Client: The target is prephenate dehydrogenase from Oceanospirillales.

Target sequence: MSEMTEAGISQATRQAVVDKLTDNMKQLYPLAQRADEELEMLKKQNKGKFSAIFQTGSPFAAESDRFLPYMVEAANELTALLKIDDEDFKPQLQELMQKIQLLHQVLQKFHAVTDEEAAQASSN

Starting nanobody: QVQLVESGGGLVQAGGSLRLSCAASGFTFSNPLMHWYRQAPGKEREWVAAIYPSIDLIHYADSVKGRFTISRDNAKNTVYLQMNSLKPEDTAVYYCNVGYLDSSGRYREYWGQGTQVTVSA

Computed backbone of the complex, before any changes:
């Protein structure tokens, strides 16, 4: 009994997807780095109550009170898309895109709140 | 046992250049996130540059863009920071940092001892 295989995903298509998602990561990285610097400062000032950025049940396997570990998880998975089996490509891509979108949403919210707090402090 | 050794620091006049190296030993990096940080006396540690070489993810702090260049030599397990147009404000101890996720999803970091860069007016 032969096993029927769907048409494969070309290496050129994989590279094009990886290139586009790499550009997204390049836009997110400075936001994540700045957020982690701000978190470090807040921890030193407040002895913070900093739980994990993403709780159990999120798509992320990492659990950290910093953003960089989640960026590394996404970057590792992005690299893996070049070598993953064809049957696994779409599911893995969808999971990675969900992680990137979550990072974008949380980083935008973090910086919006932090910028508001900084503006209030400077007005005093 | 991972070891990071920075070198290439020193005393230089403003406008000059230095190239820092961070040599890794004790393992071969598979998917490391590599950083340069710096800390001036009496100041908080400051991120300078990052490289994630598997996907050419490179970024710089605004204060060094256009003057500093991070690069990697995979054969030597070494990361470089080329620092041009140096200013007295760049005076600091420069640290190499490497981070990766272990198999349990925990983020592991290693720091070098640091190398002193002093820029005189």
């Amino acid at each position: 009994m032969s096993e029927m295989t769907e048409a494969g995903i070309s290496q050129a298509t994989r590279q094009a997807v990886v290139d586009k998602l790499t550009d997204n990561m390049k836009q997110l990285y400075p936001l994540a780095q700045r957020a982690d610097e701000e978190l470090e400062m807040l921890k030193k000032q407040n002895k913070g109550k900093f739980s994990a950025i993403f709780q159990t049940g999120s798509p992320f396997a990492a659990e950290s009170d910093r953003f960089l570990p989640y960026m590394v998880e996404a970057a590792n998975e992005l690299t893996a898309l070049l070598k993953i089996d064809d049957e696994d490509f779409k599911p893995q891509l969808q999971e990675l895109m969900q992680k990137i979108q979550l990072l974008h949403q949380v980083l935008q919210k973090f910086h919006a709140v932090t910028d508001e707090e900084a503006a209030q402090a400077s007005s005093n | 046992q991972v070891q990071l050794v920075e070198s290439g620091g020193g005393l230089v006049q403003a406008g000059g250049s230095l190239r820092l190296s961070c040599a890794a030993s004790g393992f071969t990096f598979s998917n490391p996130l590599m950083h340069w940080y710096r800390q001036a006396p009496g100041k908080e540690r400051e991120w300078v540059a990052a490289i994630y070489p598997s996907i050419d993810l490179i970024h710089y702090a605004d204060s060094v863009k256009g003057r500093f260049t991070i690069s990697r030599d995979n054969a030597k397990n070494t990361v470089y920071l080329q620092m041009n147009s140096l200013k007295p404000e760049d005076t600091a101890v420069y640290y190499c940092n490497v981070g990766y996720l272990d198999s349990s999803g925990r983020y592991r970091e290693y720091w070098g001892q640091g190398t002193q860069v002093t820029v005189s007016a």

Consultant: Every structure and outcome here is a prediction, with no binding measurement behind it.

Client: Numbering each chain sequentially, what does the binder mutant Ile55Asn/Asp56Gln/Leu101Trp do?

Consultant: It is predicted to bind far worse. Originally, binder Ile55 rests on target Leu78 and Thr79, Asp56 grazes target Lys26, and Leu101 covers target Pro69, Val72 and Glu73. The mutant has no reliable placement, and no single swap can be blamed.

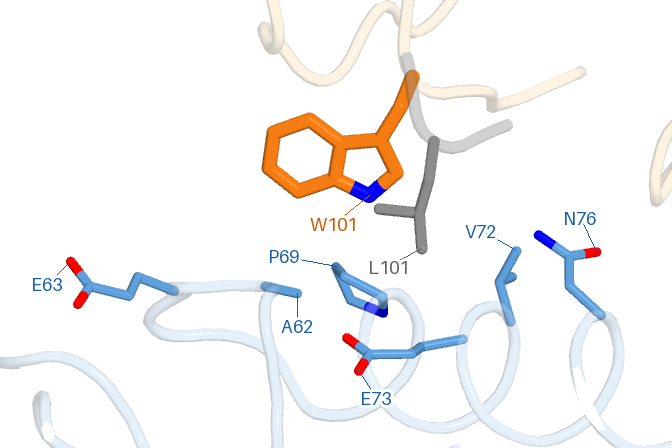
Leu101Trp overlaid on the earlier pose near target Pro69, Val72 and Glu73, with the old side chain gray, the new one orange and target residues blue. Throughout, dashed lines are the polar contacts of just the one model drawn; the discussion ignores those that don't recur across predictions.

Client: What about Tyr107Val on the starting design?

Consultant: That is expected to reduce affinity sharply. The binder's CDR3 tyrosine lies against target Arg66 and Pro69, and with valine no convincing complex emerges. A short, branched side chain probably cannot cover the same surface.

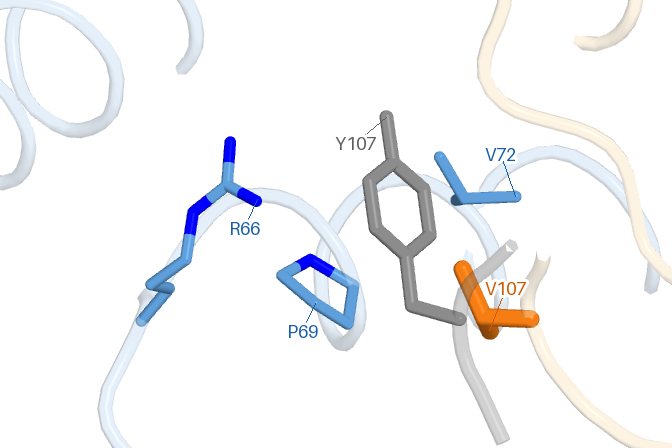
Tyr107Val overlaid on the earlier pose beside target Arg66, Pro69 and Val72.

Client: And Tyr52Leu/Ile55Arg/Tyr107Lys?

Consultant: Predicted binding is much weaker. Binder Tyr52, in CDR2, sits on target Ala75 and hydrogen-bonds to target Asn76. Removing aromatic rings and adding charges at largely nonpolar contacts could both hurt, but the new pose is too uncertain to tell.

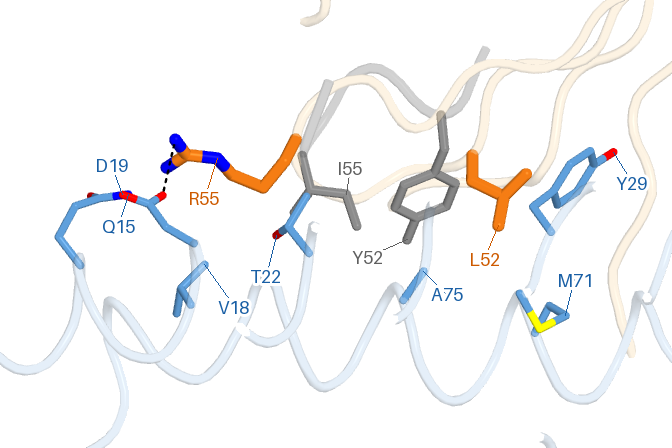
Tyr52Leu/Ile55Arg with target residues including Thr22, Tyr29, Met71 and Ala75.

Client: How does Pro32Ala fare?

Consultant: It is predicted to strengthen binding and becomes the current lead. The contacts don't explain why: neither residue at this CDR1 position steadily touches the target, while binder Glu44 loses its salt bridge to target Lys44 and binder Ile55 leaves target Thr79. Removing proline might let the loop settle differently.

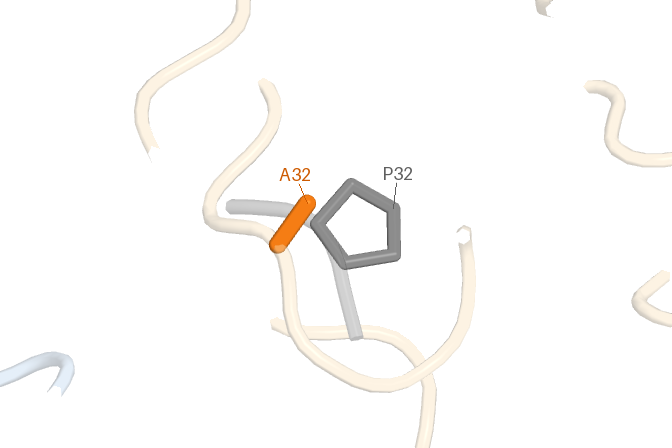
Pro32Ala, with no target residue near enough to draw.

Client: Keeping that, what happens with Leu101Tyr?

Consultant: This mutant is predicted to bind far worse than the current lead. Binder Leu101, in CDR3, touches target Val72 and Glu73. The tyrosine version has no dependable pose, so the cause is unclear.

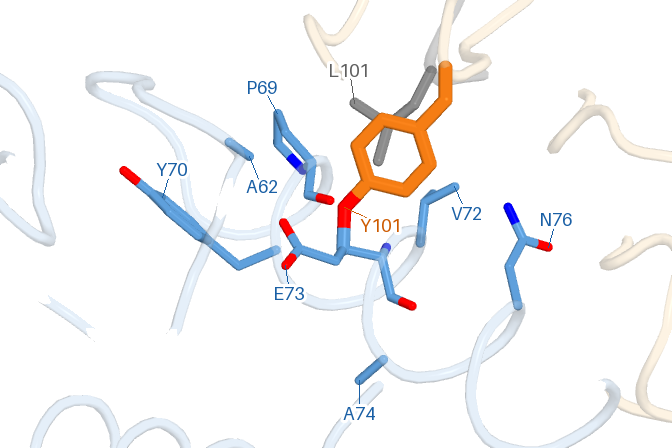
Leu101Tyr near target Pro69, Val72, Glu73 and Asn76.

Client: What of Tyr52Ser/Tyr107Trp/Glu109Asp?

Consultant: A large drop in affinity is expected. In the current lead, binder Tyr52 engages target Ala75 and Asn76, Tyr107 spans target Arg66, Pro69 and Val72, and Glu109 forms a salt bridge with that arginine. Serine removes a ring, tryptophan adds bulk and aspartate shortens the acid's reach. Any could matter, as the mutant's placement is unresolved.

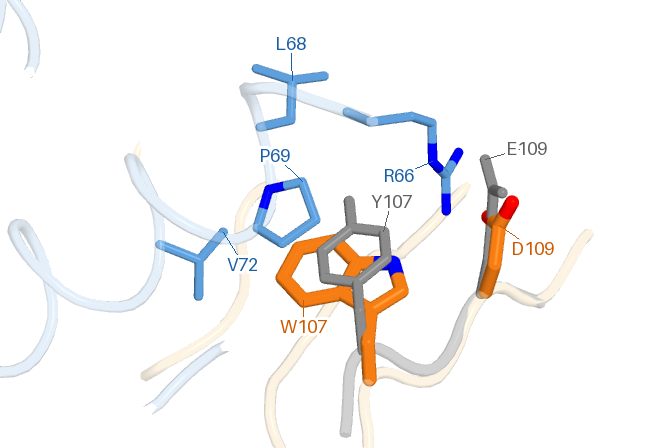
Tyr107Trp/Glu109Asp superimposed on the earlier pose by target Arg66, Leu68, Pro69 and Val72.

Client: And Tyr52Phe/Pro53Glu/Leu101Tyr?

Consultant: Together they are expected to enhance affinity, making this the current lead. Binder Phe52 gives up hydrogen bonding to target Asn76 but rests on target Val72 and Ala75. Binder Glu53, like the proline, makes no steady contact. Binder Tyr101 keeps leucine's partners and also lies against target Pro69, hydrogen-bonding to its backbone.

Elsewhere, binder Glu44 regains its salt bridge, and Ile55 shifts from target Leu78 to Met25 and Ala75. Since Leu101Tyr alone is unfavorable, its effect seems to depend on its companions, and the credit belongs to the combination.

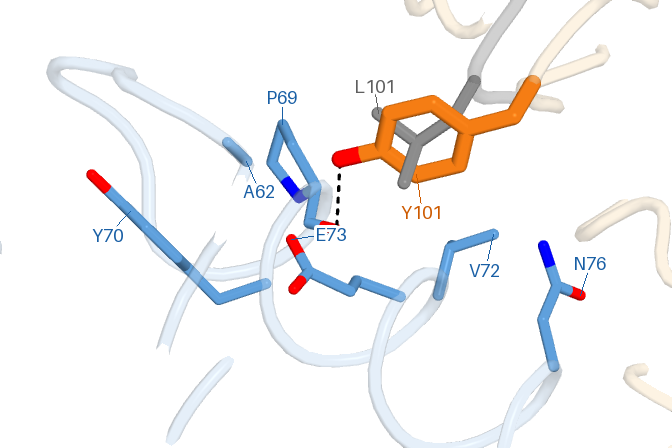
Leu101Tyr within the combined mutant, near target Pro69, Val72 and Glu73.

Client: From there, what does Phe52Leu/Tyr107Asn/Glu109Asp do?

Consultant: It is predicted to weaken binding greatly, leaving no trustworthy pose. The binder loses rings that cover target Pro69, Val72 and Ala75, and the acid paired with target Arg66 gets shorter. Their separate costs are unknown.

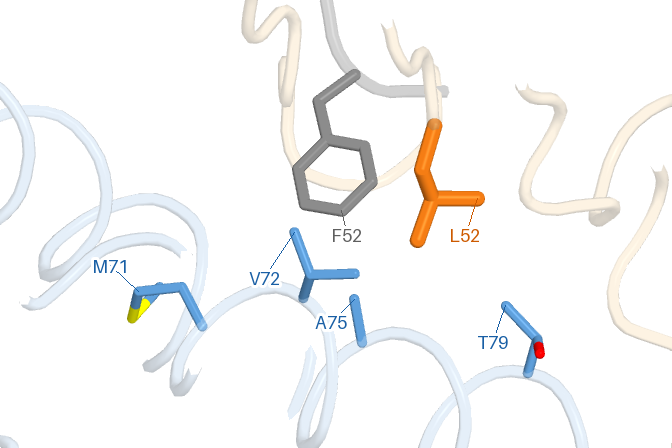
Phe52Leu beside target Met71, Val72, Ala75 and Thr79.

Client: How about Phe52Val/Tyr101Met/Tyr107Ile?

Consultant: Much worse binding is predicted. The binder rings being replaced all gather around target Val72, and the mutant cannot be placed with confidence. The replacements are nonpolar too, which suggests that this patch needs shape as well as hydrophobicity.

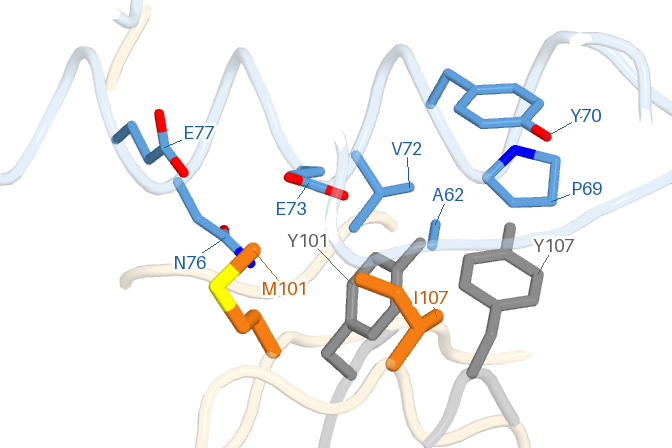
Tyr101Met/Tyr107Ile near target Pro69, Val72, Glu73 and Asn76.

Client: What does Tyr107Gly do alone?

Consultant: It is expected to reduce affinity substantially. Where the tyrosine lies on target Pro69 and Val72, glycine only brushes target Glu63 and Pro69. Binder Glu109 loses its salt bridge and Tyr101 leaves target Val72, although Ser54 gains contact with target Ala75 and Asn76. The ring may therefore also hold its CDR3 neighbors in place.

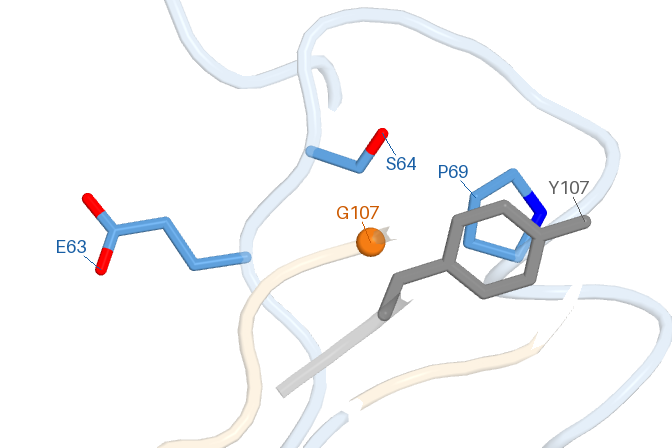
Tyr107Gly near target Glu63, Ser64 and Pro69, with the old binder overlaid on the new pose.

Client: And Tyr101Asp?

Consultant: Predicted binding is about the same, so the current lead stays. Aspartate gives up the ring's contacts but hydrogen-bonds to target Asn76, while binder His35 gains a hydrogen bond to target Gln33. These polar contacts may offset the loss.

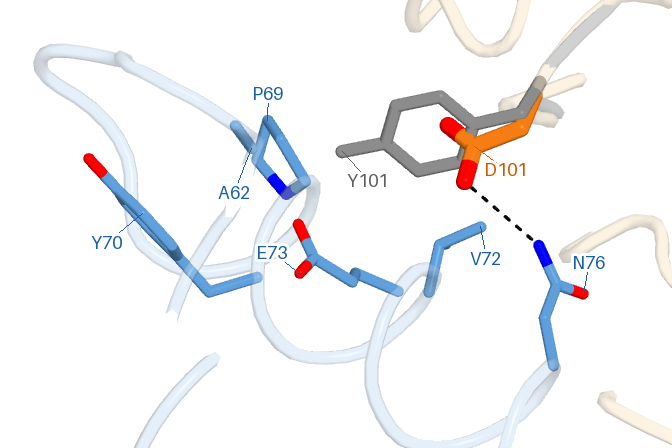
Tyr101Asp among target Pro69, Val72, Glu73 and Asn76.

Client: What comes of Ile55Trp?

Consultant: That mutant is predicted to bind worse. Tryptophan keeps isoleucine's contacts with target Met25, Lys26 and Ala75, reaches target Thr22, and hydrogen-bonds through its own backbone to that lysine. However, binder Phe52 comes off target Val72. The extra bulk may disturb a neighbor's packing that is worth more than the new contacts.

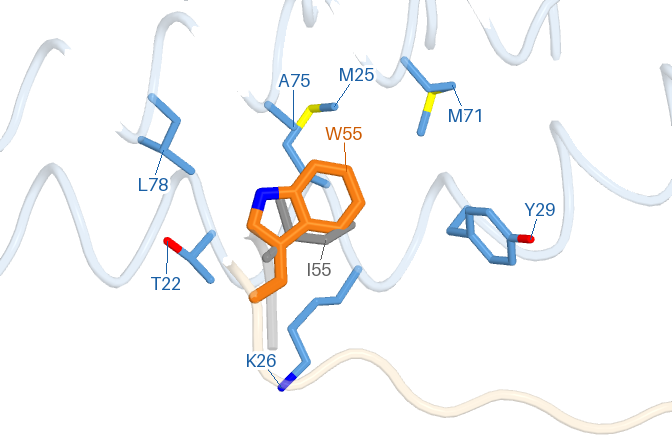
Ile55Trp beside target Thr22, Met25, Lys26 and Ala75.

Client: What about Phe52Met/Ile55Tyr/Tyr107Met?

Consultant: Affinity is expected to fall steeply, and no clear pose emerges. Flexible methionines replace the flat rings against target Val72, while binder position 55 grows bulkier. Either change could contribute.

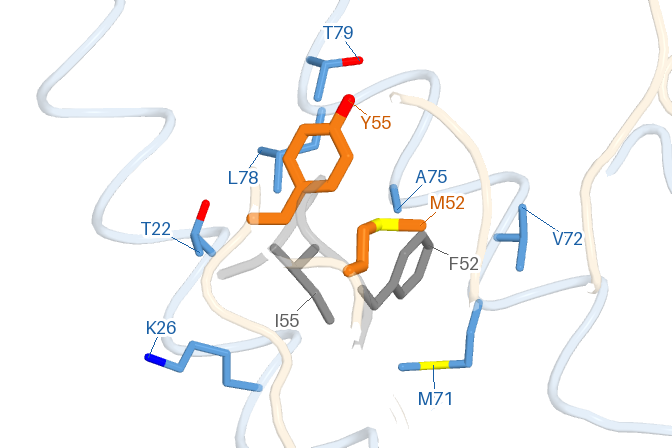
Phe52Met/Ile55Tyr overlaid on the earlier pose near target Lys26, Val72, Ala75 and Leu78.

Client: And Asn31Val/Ala50Ser/Tyr100Phe?

Consultant: These swaps are predicted to weaken binding severely. In the current lead, binder Asn31 meets target Asn76, Ala50 sits against target Tyr29, and Tyr100 skims target Val72. Each swap alters polarity, but without a credible new pose the contacts cannot explain the loss.

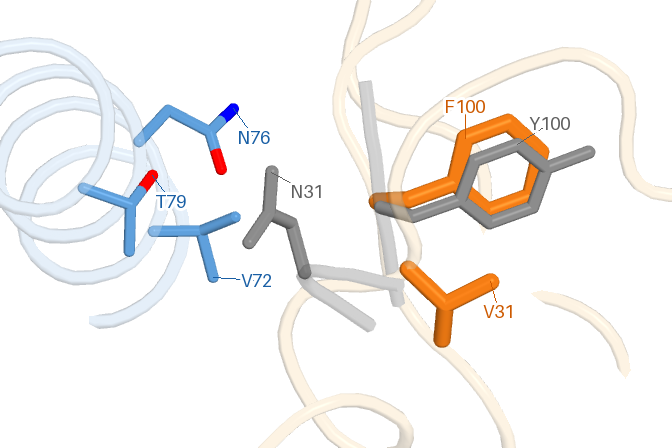
Asn31Val/Tyr100Phe superimposed on the earlier pose by target Val72, Asn76 and Thr79.

Client: How does Tyr101Ile compare?

Consultant: Expected affinity is essentially unchanged, and the current lead keeps its tyrosine. Isoleucine loses target Pro69, including the backbone hydrogen bond, but retains target Val72 and Glu73 and adds Asn76. That hydrogen bond appears dispensable here.

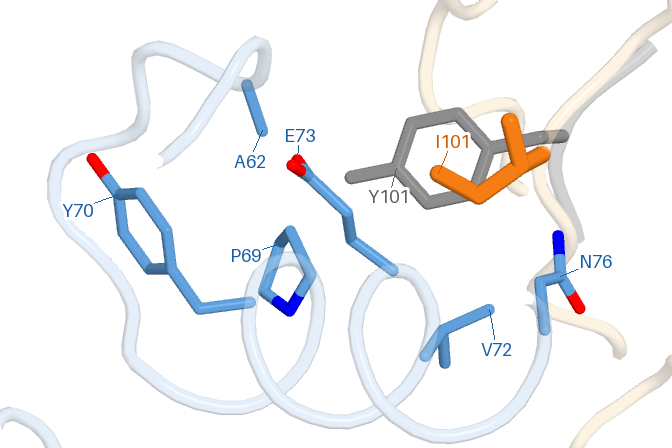
Tyr101Ile near target Pro69, Val72, Glu73 and Asn76.

Client: Which design is best overall?

Consultant: The one carrying Pro32Ala/Tyr52Phe/Pro53Glu/Leu101Tyr. It is predicted to bind far better than the starting nanobody, with moderate confidence in the modelled interface.

Final sequence: QVQLVESGGGLVQAGGSLRLSCAASGFTFSNALMHWYRQAPGKEREWVAAIFESIDLIHYADSVKGRFTISRDNAKNTVYLQMNSLKPEDTAVYYCNVGYYDSSGRYREYWGQGTQVTVSA

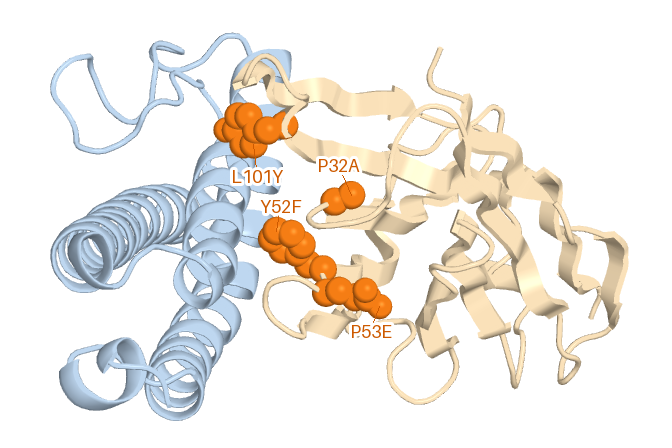
The final complex, with the target pale blue, the binder pale orange and side chains that differ from the start as orange spheres.

Client: So what does this target want from a binder?

Consultant: The predictions favor aromatic rings against the target's helical surface at Pro69, Val72 and Ala75. Binder Tyr107 has the clearest support, since valine or glycine alone is very costly. Phenylalanine appears to suit binder position 52, though it only changes alongside other swaps. At position 55, facing target Met25 and Lys26, isoleucine is preferred to tryptophan.

Around that patch, binder Leu33, Ala50, Leu57 and His59 surround target Tyr29, and binder His35 hydrogen-bonds to it. Binder Glu109 and Glu44 pair with target Arg66 and Lys44, respectively, though none of these binder positions is changed alone. Alanine is favored over proline at binder position 32, and in the final background position 101 accepts tyrosine, aspartate or isoleucine about equally.

The predictions argue against shrinking binder Tyr107, stripping several rings at once or crowding position 55, and against assuming that a swap behaves alike in every background.